# Shaping a nanobody against a head-tail adaptor protein

A tryptophan on a beta strand is the landmark of this site on the head-tail adaptor protein from Mycetocola. Around it lie a tyrosine, small hydrophobic residues and several charged ones.

Target sequence: MTRRVSETADWFRFVSGGEDPHGQPIGSFAPAAPLPVLAVEEMTSTQPRTPGHDRLIRTATVYVPADSELSVHDRVSLRGRTYAVESEPRSWWHPSMGPMGMVVDLRHVQG

Starting nanobody: DVQLQASGGGSVQAGGSLRLSCVASQNLDDETLLGWYRQVPGSQRERVALIYRGGPFSAGSVEGRFTISRDNAKNSIYLQMNNLKPEDSAVYYCRAHDDDDYWGQGTQVTVSS

The two are predicted to dock like this:
Amino acid sequence: MTRRVSETADWFRFVSGGEDPHGQPIGSFAPAAPLPVLAVEEMTSTQPRTPGHDRLIRTATVYVPADSELSVHDRVSLRGRTYAVESEPRSWWHPSMGPMGMVVDLRHVQG
Amino acid sequence: DVQLQASGGGSVQAGGSLRLSCVASQNLDDETLLGWYRQVPGSQRERVALIYRGGPFSAGSVEGRFTISRDNAKNSIYLQMNNLKPEDSAVYYCRAHDDDDYWGQGTQVTVSS
């Protein structure tokens, strides 16, 4: 059964070129590709670091089709913001219908 | 608009179980993201479970122990929490999210070792 898509995001797949001397991935991002998104859940929070100084932390969770190929180094542009894929996407399952898709946690880049 | 009333918290020994309930003031369709979050003082709220289009999902930290479920006839979602650990102690909030974002008032869960 085809799941209804609520919006389309831009997916920027990371293309590895190796690592720098500090072990950081070297590479580039492929041109934007459409990423069907079934639902979006956004969250903004503050986390105090010092008295009177708060840091805004903006995250999002997107629910994407089961055949989506996002990975941890990828970027996603959604609702005017660019996010990094924060952790490995996880399968989300219905007890009787089987795989429903993937749950992907995103963290706003430069926020 | 939508009001969420959370209940079912309490004190329990490690290894015990609790069932949280959240009643919505009106019927919510399957396109509404429904979930449970928890918060320890001084930390950000953490998603522990959600249900969307009938498919449940639990965070890795509670996988296999917590199960979210939904009863449309009662406009309710539940969180069955088994094998509770002291680190599960927190205020638990239910959330309904679609174009708007609604939170319950929270219910305290305290797990003693």
């Amino acid at each position: 059964m085809t799941r209804r898509v609520s919006e389309t995001a831009d997916w920027f797949r990371f293309v590895s070129g190796g690592e720098d001397p500090h072990g950081q991935p070297i590479g580039s991002f492929a041109p934007a590709a459409p990423l069907p998104v079934l639902a979006v859940e956004e969250m903004t929070s503050t986390q105090p670091r010092t008295p009177g100084h708060d840091r805004l932390i903006r995250t999002a969770t997107v629910y994407v089709p089961a055949d989506s190929e996002l990975s941890v180094h990828d970027r996603v542009s959604l609702r005017g913001r660019t996010y990094a894929v924060e952790s490995e996407p996880r399968s989300w399952w219905h007890p009787s219908m089987g795989p429903m898709g993937m749950v992907v946690d995103l963290r706003h880049v430069q926020g | 608009d939508v009001q969420l009333q959370a209940s079912g918290g309490g004190s329990v020994q490690a290894g015990g179980s609790l069932r949280l309930s959240c009643v919505a003031s009106q019927n919510l369709d399957d396109e509404t993201l429904l979930g449970w979050y928890r918060q320890v003082p001084g930390s950000q709220r953490e998603r522990v479970a959600l249900i969307y289009r009938g498919g449940p999902f639990s965070a890795g930290s509670v996988e296999g122990r917590f199960t979210i479920s939904r009863d449309n006839a009662k406009n309710s979602i539940y969180l069955q929490m088994n094998n509770l650990k002291p680190e599960d102690s927190a205020v638990y909030y239910c959330r309904a999210h679609d174009d708007d974002d609604y939170w319950g008032q929270g219910t305290q869960v305290t797990v003693s070792s």

All structures and binding outcomes here are computed, not measured. Numbering runs sequentially along each chain, without an antibody numbering scheme. Mutations are always in the nanobody, and each trial modifies the baseline, the best design so far.

## 1. Gly55Asp

Gly55, in CDR2, makes a backbone hydrogen bond to the target's Trp92. Will Gly55Asp bind worse?

Prediction: Yes, worse. No reliable pose emerges. The loop may need glycine's small size or flexibility here.

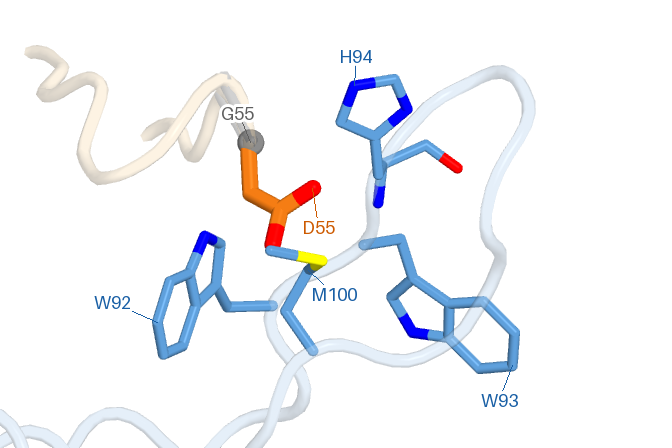
Gly55Asp near Trp92 and His94, with the old residue gray, the new one orange and the target blue. Dashes in these pictures mark polar contacts in a single prediction; a bond that most other predictions lack is treated as absent in the text.

## 2. Glu31Tyr

Glu31, in CDR1, rests against the target's Arg4 and forms a salt bridge with it. Does Glu31Tyr improve or worsen binding?

Prediction: It worsens it, leaving the pose uncertain. Neutral tyrosine cannot keep the salt bridge, which may explain the loss.

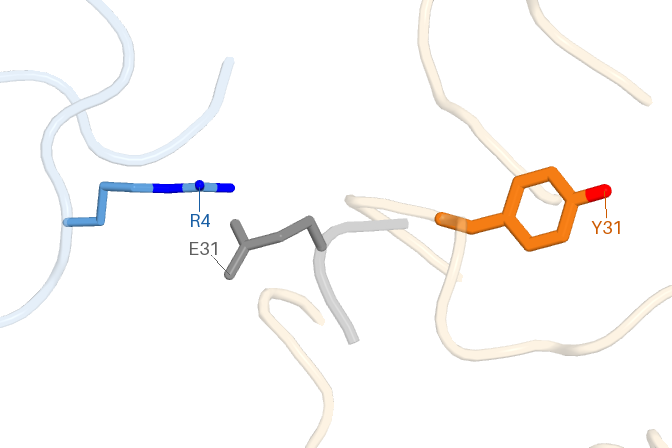
Glu31Tyr beside the target's Arg4.

## 3. Arg95Asp

Arg95, in CDR3, lies against the target's Glu41, pairs with its charge and hydrogen-bonds to the Glu42 backbone. Is Arg95Asp a downgrade?

Prediction: Yes, a downgrade, with no dependable pose. Reversing the charge beside two glutamates probably turns attraction into repulsion.

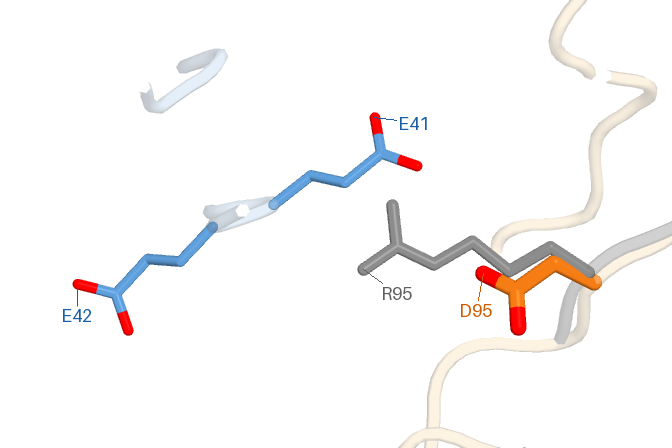
Arg95Asp with the target's Glu41 and Glu42.

## 4. Arg53His + Gly55Phe + Phe57Gly

In CDR2, Arg53 hydrogen-bonds to the target's Arg4 backbone, close to the like charges of Arg3 and Arg4. Gly55 bonds to the target's Trp92, and Phe57 contacts Arg90, Trp92 and Val103. How does mutating all three affect affinity?

Prediction: Affinity decreases, and the placement is unresolved. Losing the ring at 57 or crowding position 55 could be responsible; their effects cannot be separated.

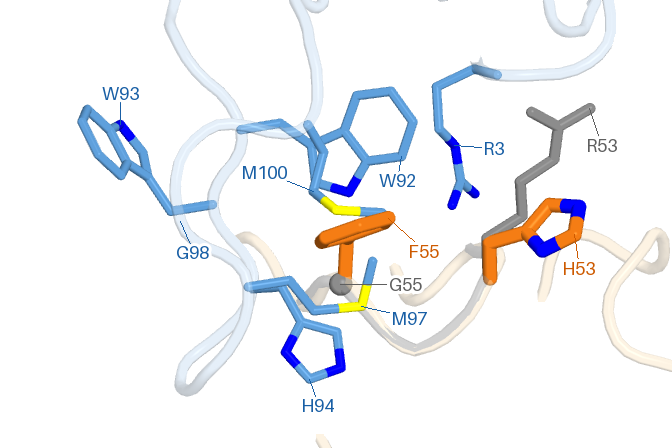
Arg53His and Gly55Phe near the target's Arg3 and Trp92.

## 5. Glu31Ile + Arg53Glu + Ala59Gly

Glu31 pairs with the target's Arg4, Arg53 sits by Arg3 and Arg4, and CDR2's Ala59 grazes Arg90. Is binding lower or higher after these mutations?

Prediction: Lower, without a trustworthy pose. Glutamate at 53 should suit the target's arginines, but losing the salt bridge at 31 or loosening the loop at 59 may outweigh that.

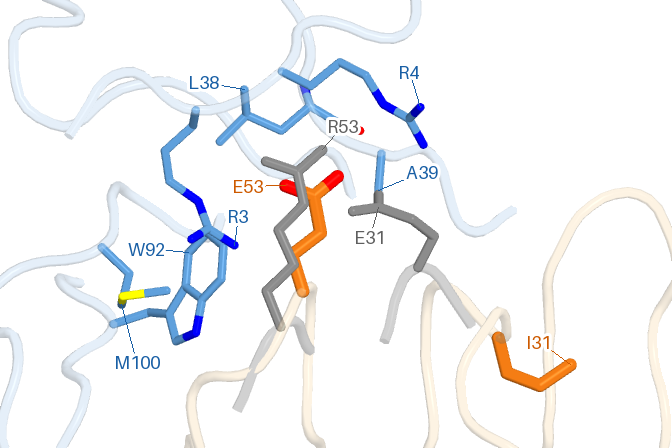
Arg53Glu and Glu31Ile near the target's Arg3 and Arg4.

## 6. Glu31Asp

This mutation shortens the acidic side chain paired with the target's Arg4. Will the variant bind worse?

Prediction: Yes, worse, and its pose is uncertain. Charge alone seems insufficient; glutamate's extra reach may matter.

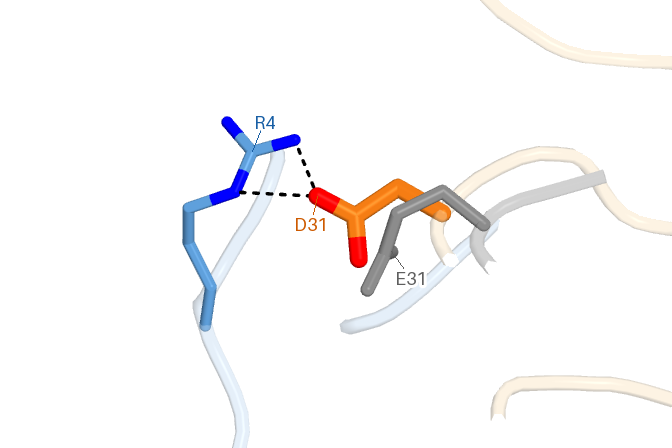
Glu31Asp next to the target's Arg4.

## 7. Tyr52Met

Tyr52, in CDR2, hydrogen-bonds to the target's Leu38 backbone and leans on Ala39 and Trp92. Does Tyr52Met improve or worsen binding?

Prediction: It worsens it. No convincing pose appears, perhaps because flexible methionine cannot replace a flat ring against Trp92.

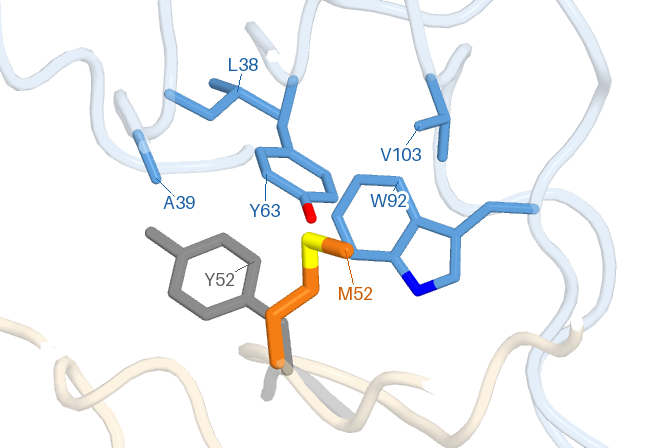
Tyr52Met among the target's Leu38, Ala39, Tyr63 and Trp92.

## 8. Tyr52Phe + Arg53Thr + His97Thr

Tyr52 touches the target's Leu38, Ala39 and Trp92, while Arg53 sits by Arg3 and Arg4. His97, in CDR3, contacts the target's Glu41 and hydrogen-bonds to the Val40 backbone. Is this combination a downgrade?

Prediction: No, an upgrade, and it becomes the baseline.

The pose shifts. Phe52 nestles against the target's Leu38, Ala39, Tyr63 and Trp92, Thr53 only brushes Arg3, and Thr97 has no lasting contact. Framework Arg47 trades its salt bridge with the target's Asp105 for one with Glu41 and a hydrogen bond to Tyr63. The nanobody's Leu33 leaves Tyr63, and its Pro56 leaves Pro95. Broader hydrophobic packing and less charge repulsion may both help, but no single mutation can take the credit.

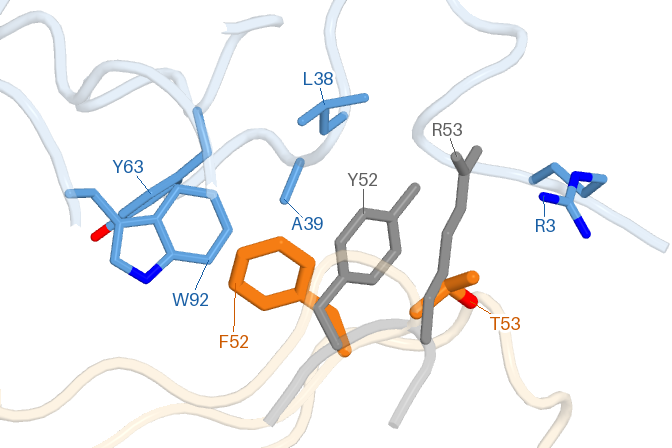
Tyr52Phe and Arg53Thr with the target's Arg3, Tyr63 and Trp92.

## 9. Phe52Leu

Phe52 now rests on the target's Leu38, Ala39, Tyr63 and Trp92. What does Phe52Leu do to affinity?

Prediction: Affinity decreases sharply, with no reliable pose. Leucine, like methionine, is hydrophobic but lacks a ring, suggesting this patch needs a broad aromatic face.

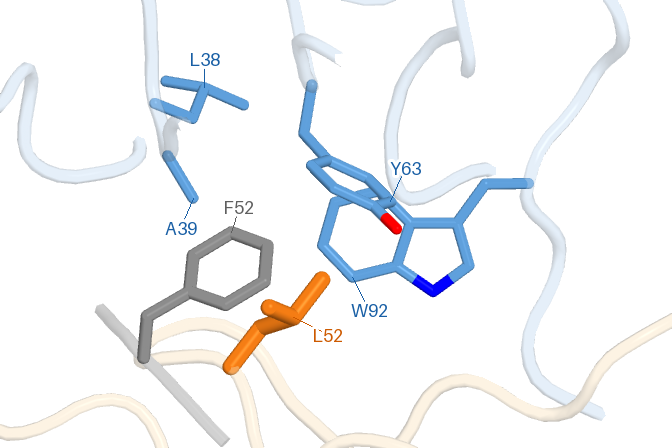
Phe52Leu among the target's Leu38, Ala39, Tyr63 and Trp92.

## 10. Glu31Asp + Gly55Leu + Pro56Ile

In this baseline, Glu31 only skims the target's Arg4, and Gly55 skims Trp92 and Met100. Pro56 contacts the target's Met97 and makes a backbone hydrogen bond to Trp92. Is binding lower or higher after these mutations?

Prediction: Much lower, and the pose is unresolved. Replacing neighboring glycine and proline may distort CDR2, though Glu31Asp was also unfavorable alone in the starting design.

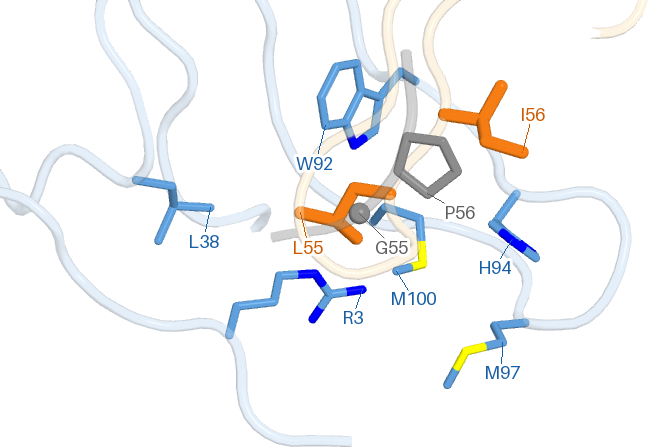
Gly55Leu and Pro56Ile near the target's Trp92, Met97 and Met100.

## 11. Asp99Ser

Asp99, in CDR3, has no persistent contact with the target. Will Asp99Ser bind worse?

Prediction: No, about equally. Serine makes no lasting contact either, which probably explains the indifference. The baseline keeps Asp99.

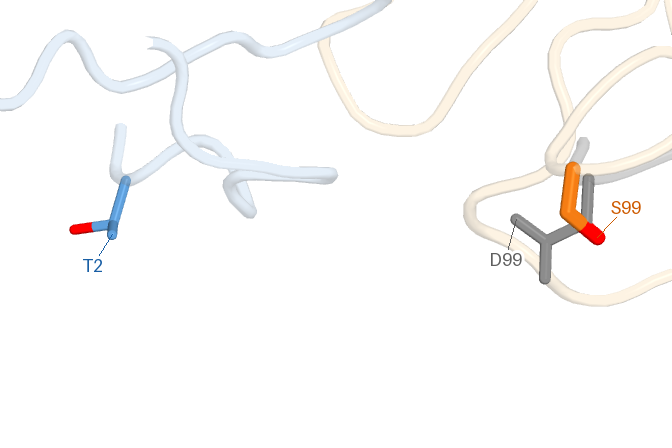
Asp99Ser with the target's Thr2.

## 12. Leu50Met

Leu50, in CDR2, lies against the target's Glu41 and Tyr63. Does Leu50Met improve or worsen binding?

Prediction: It worsens it greatly, leaving no dependable pose. An unbranched, flexible chain may give Tyr63 a less firm surface to rest on.

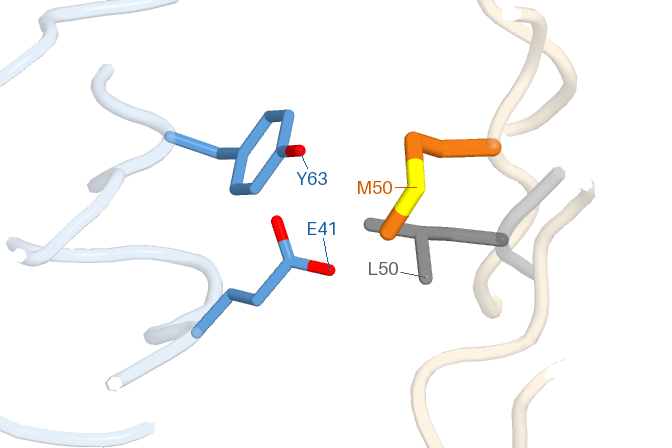
Leu50Met beside the target's Glu41 and Tyr63.

## 13. Leu50Phe

Here an aromatic ring replaces the same leucine beside the target's Glu41 and Tyr63. Is Leu50Phe a downgrade?

Prediction: No, an upgrade, and the baseline adopts it.

Phe50 reaches the target's Tyr63, Trp92 and Val103, and its rigid ring plausibly fills that surface better than leucine or methionine. The pose shifts: Leu33 regains the target's Tyr63, Phe52 adds a backbone hydrogen bond to Trp92, and Arg47 leaves Glu41 and Tyr63 to pair with Asp105 again.

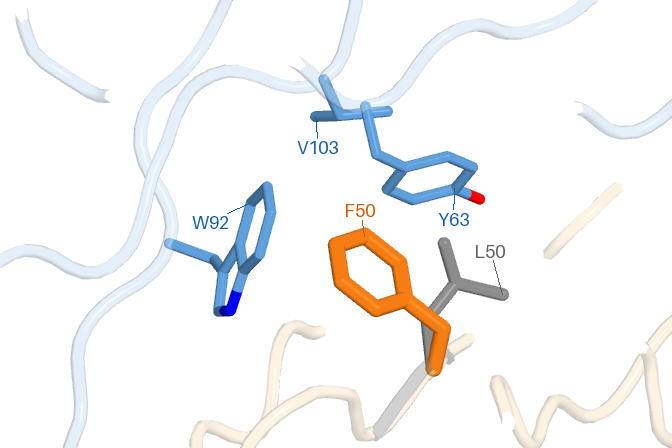
Leu50Phe with the target's Tyr63, Trp92 and Val103.

## 14. Leu33Phe

Leu33, in CDR1, contacts the target's Glu41 and Tyr63. How does Leu33Phe affect affinity?

Prediction: Affinity drops steeply, and the placement is uncertain. With Phe50 and Phe52 already against Tyr63, another ring may not fit.

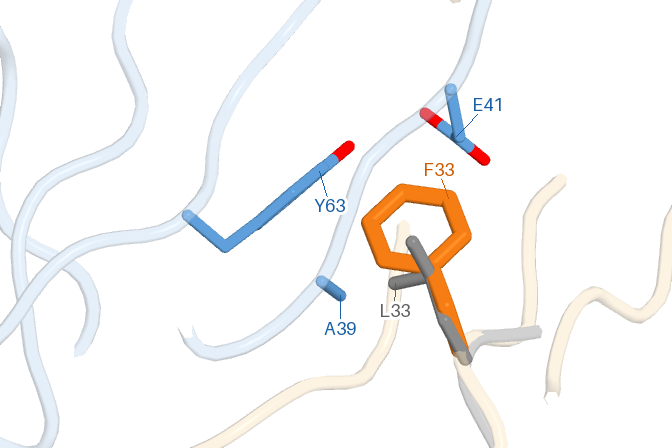
Leu33Phe near the target's Ala39, Glu41 and Tyr63.

## 15. Gly54Tyr

Gly54, in CDR2, lightly touches the target's loop at His94 and Pro95. Is binding lower or higher after Gly54Tyr?

Prediction: Far lower, with no convincing pose. Tyrosine may collide with that loop or forbid a backbone bend that glycine allows.

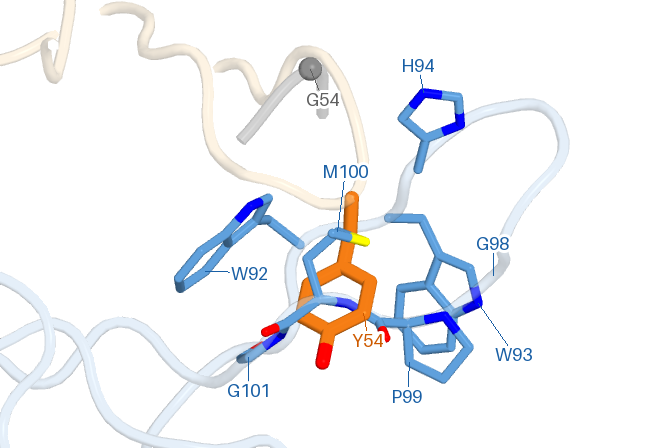
Gly54Tyr near the target's Trp92, Trp93 and His94.

## 16. Gly54His

Histidine puts a smaller, polar ring in place of the same glycine by the target's His94 and Pro95. Will Gly54His bind worse?

Prediction: Yes, far worse, again without a reliable pose. Both rings fare badly, which points to limited room or a need for glycine's flexibility.

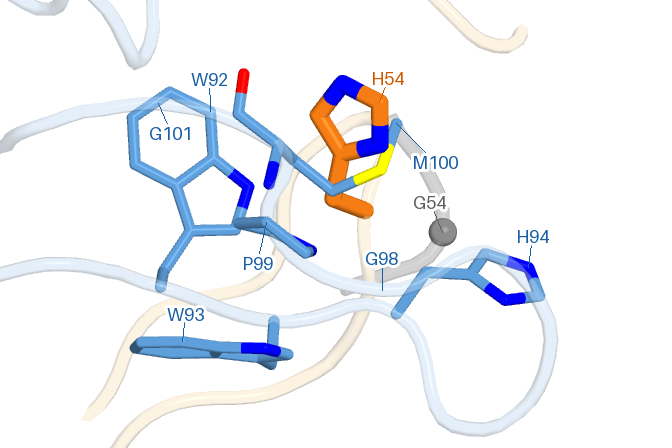
Gly54His near the target's Trp92, Trp93 and His94.

## 17. Ala59Asp

Ala59, in CDR2, makes no sustained contact with the target in this baseline. Does Ala59Asp improve or worsen binding?

Prediction: It improves it, and the mutation is kept. Asp59 lies close to the target's Asp105, a like charge, so the contacts do not explain the gain.

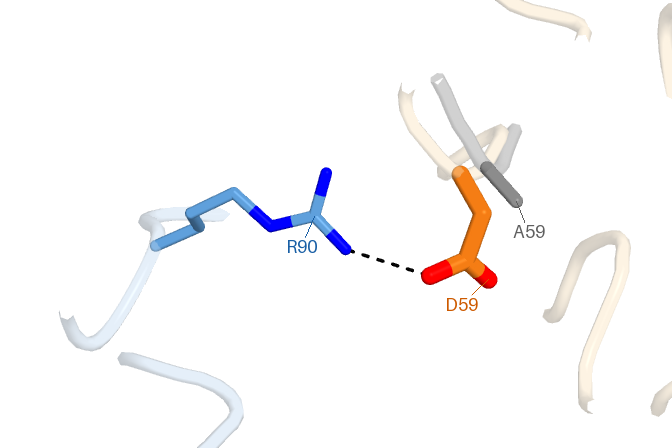
Ala59Asp with the target's Arg90.

## What does this target want from a binder?

The best design carries Leu50Phe + Tyr52Phe + Arg53Thr + Ala59Asp + His97Thr. It is predicted to bind far better than the starting nanobody, with a confidently modelled interface.

Final sequence: DVQLQASGGGSVQAGGSLRLSCVASQNLDDETLLGWYRQVPGSQRERVAFIFTGGPFSDGSVEGRFTISRDNAKNSIYLQMNNLKPEDSAVYYCRATDDDDYWGQGTQVTVSS

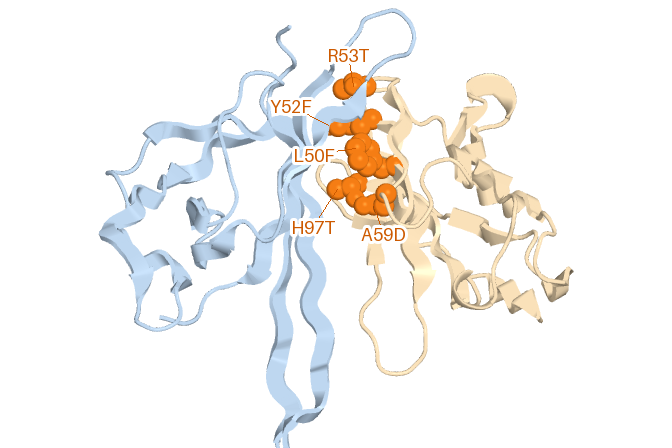
The final complex, with the target pale blue, the nanobody pale orange and the mutated side chains as orange spheres.

The predictions favor an aromatic CDR2 gathered around the target's Trp92. Phe50 and Phe52 also cover the target's Tyr63, while Phe57 reaches Arg90, Ser91 and Val103. Neutral Thr53 hydrogen-bonds to Trp92 in the final model, though it was never tested alone. Aspartate is favored at nanobody position 59, for reasons that remain unclear.

The target's Glu41 anchors a second patch, met by the nanobody's medium-sized Leu33, hydrogen-bonding Tyr37, positive Arg95 and small Thr97. The framework contributes too: Tyr37, Arg45 and Trp103 contact the target's Met43, Gln44 bonds to Ser45, and Arg47 engages Thr61 and Asp105.

In the nanobody, the predictions favor keeping Glu31 and the glycines at 54 and 55. They argue against methionine at 50, methionine or leucine at 52, phenylalanine at 33 and a negative charge at 95.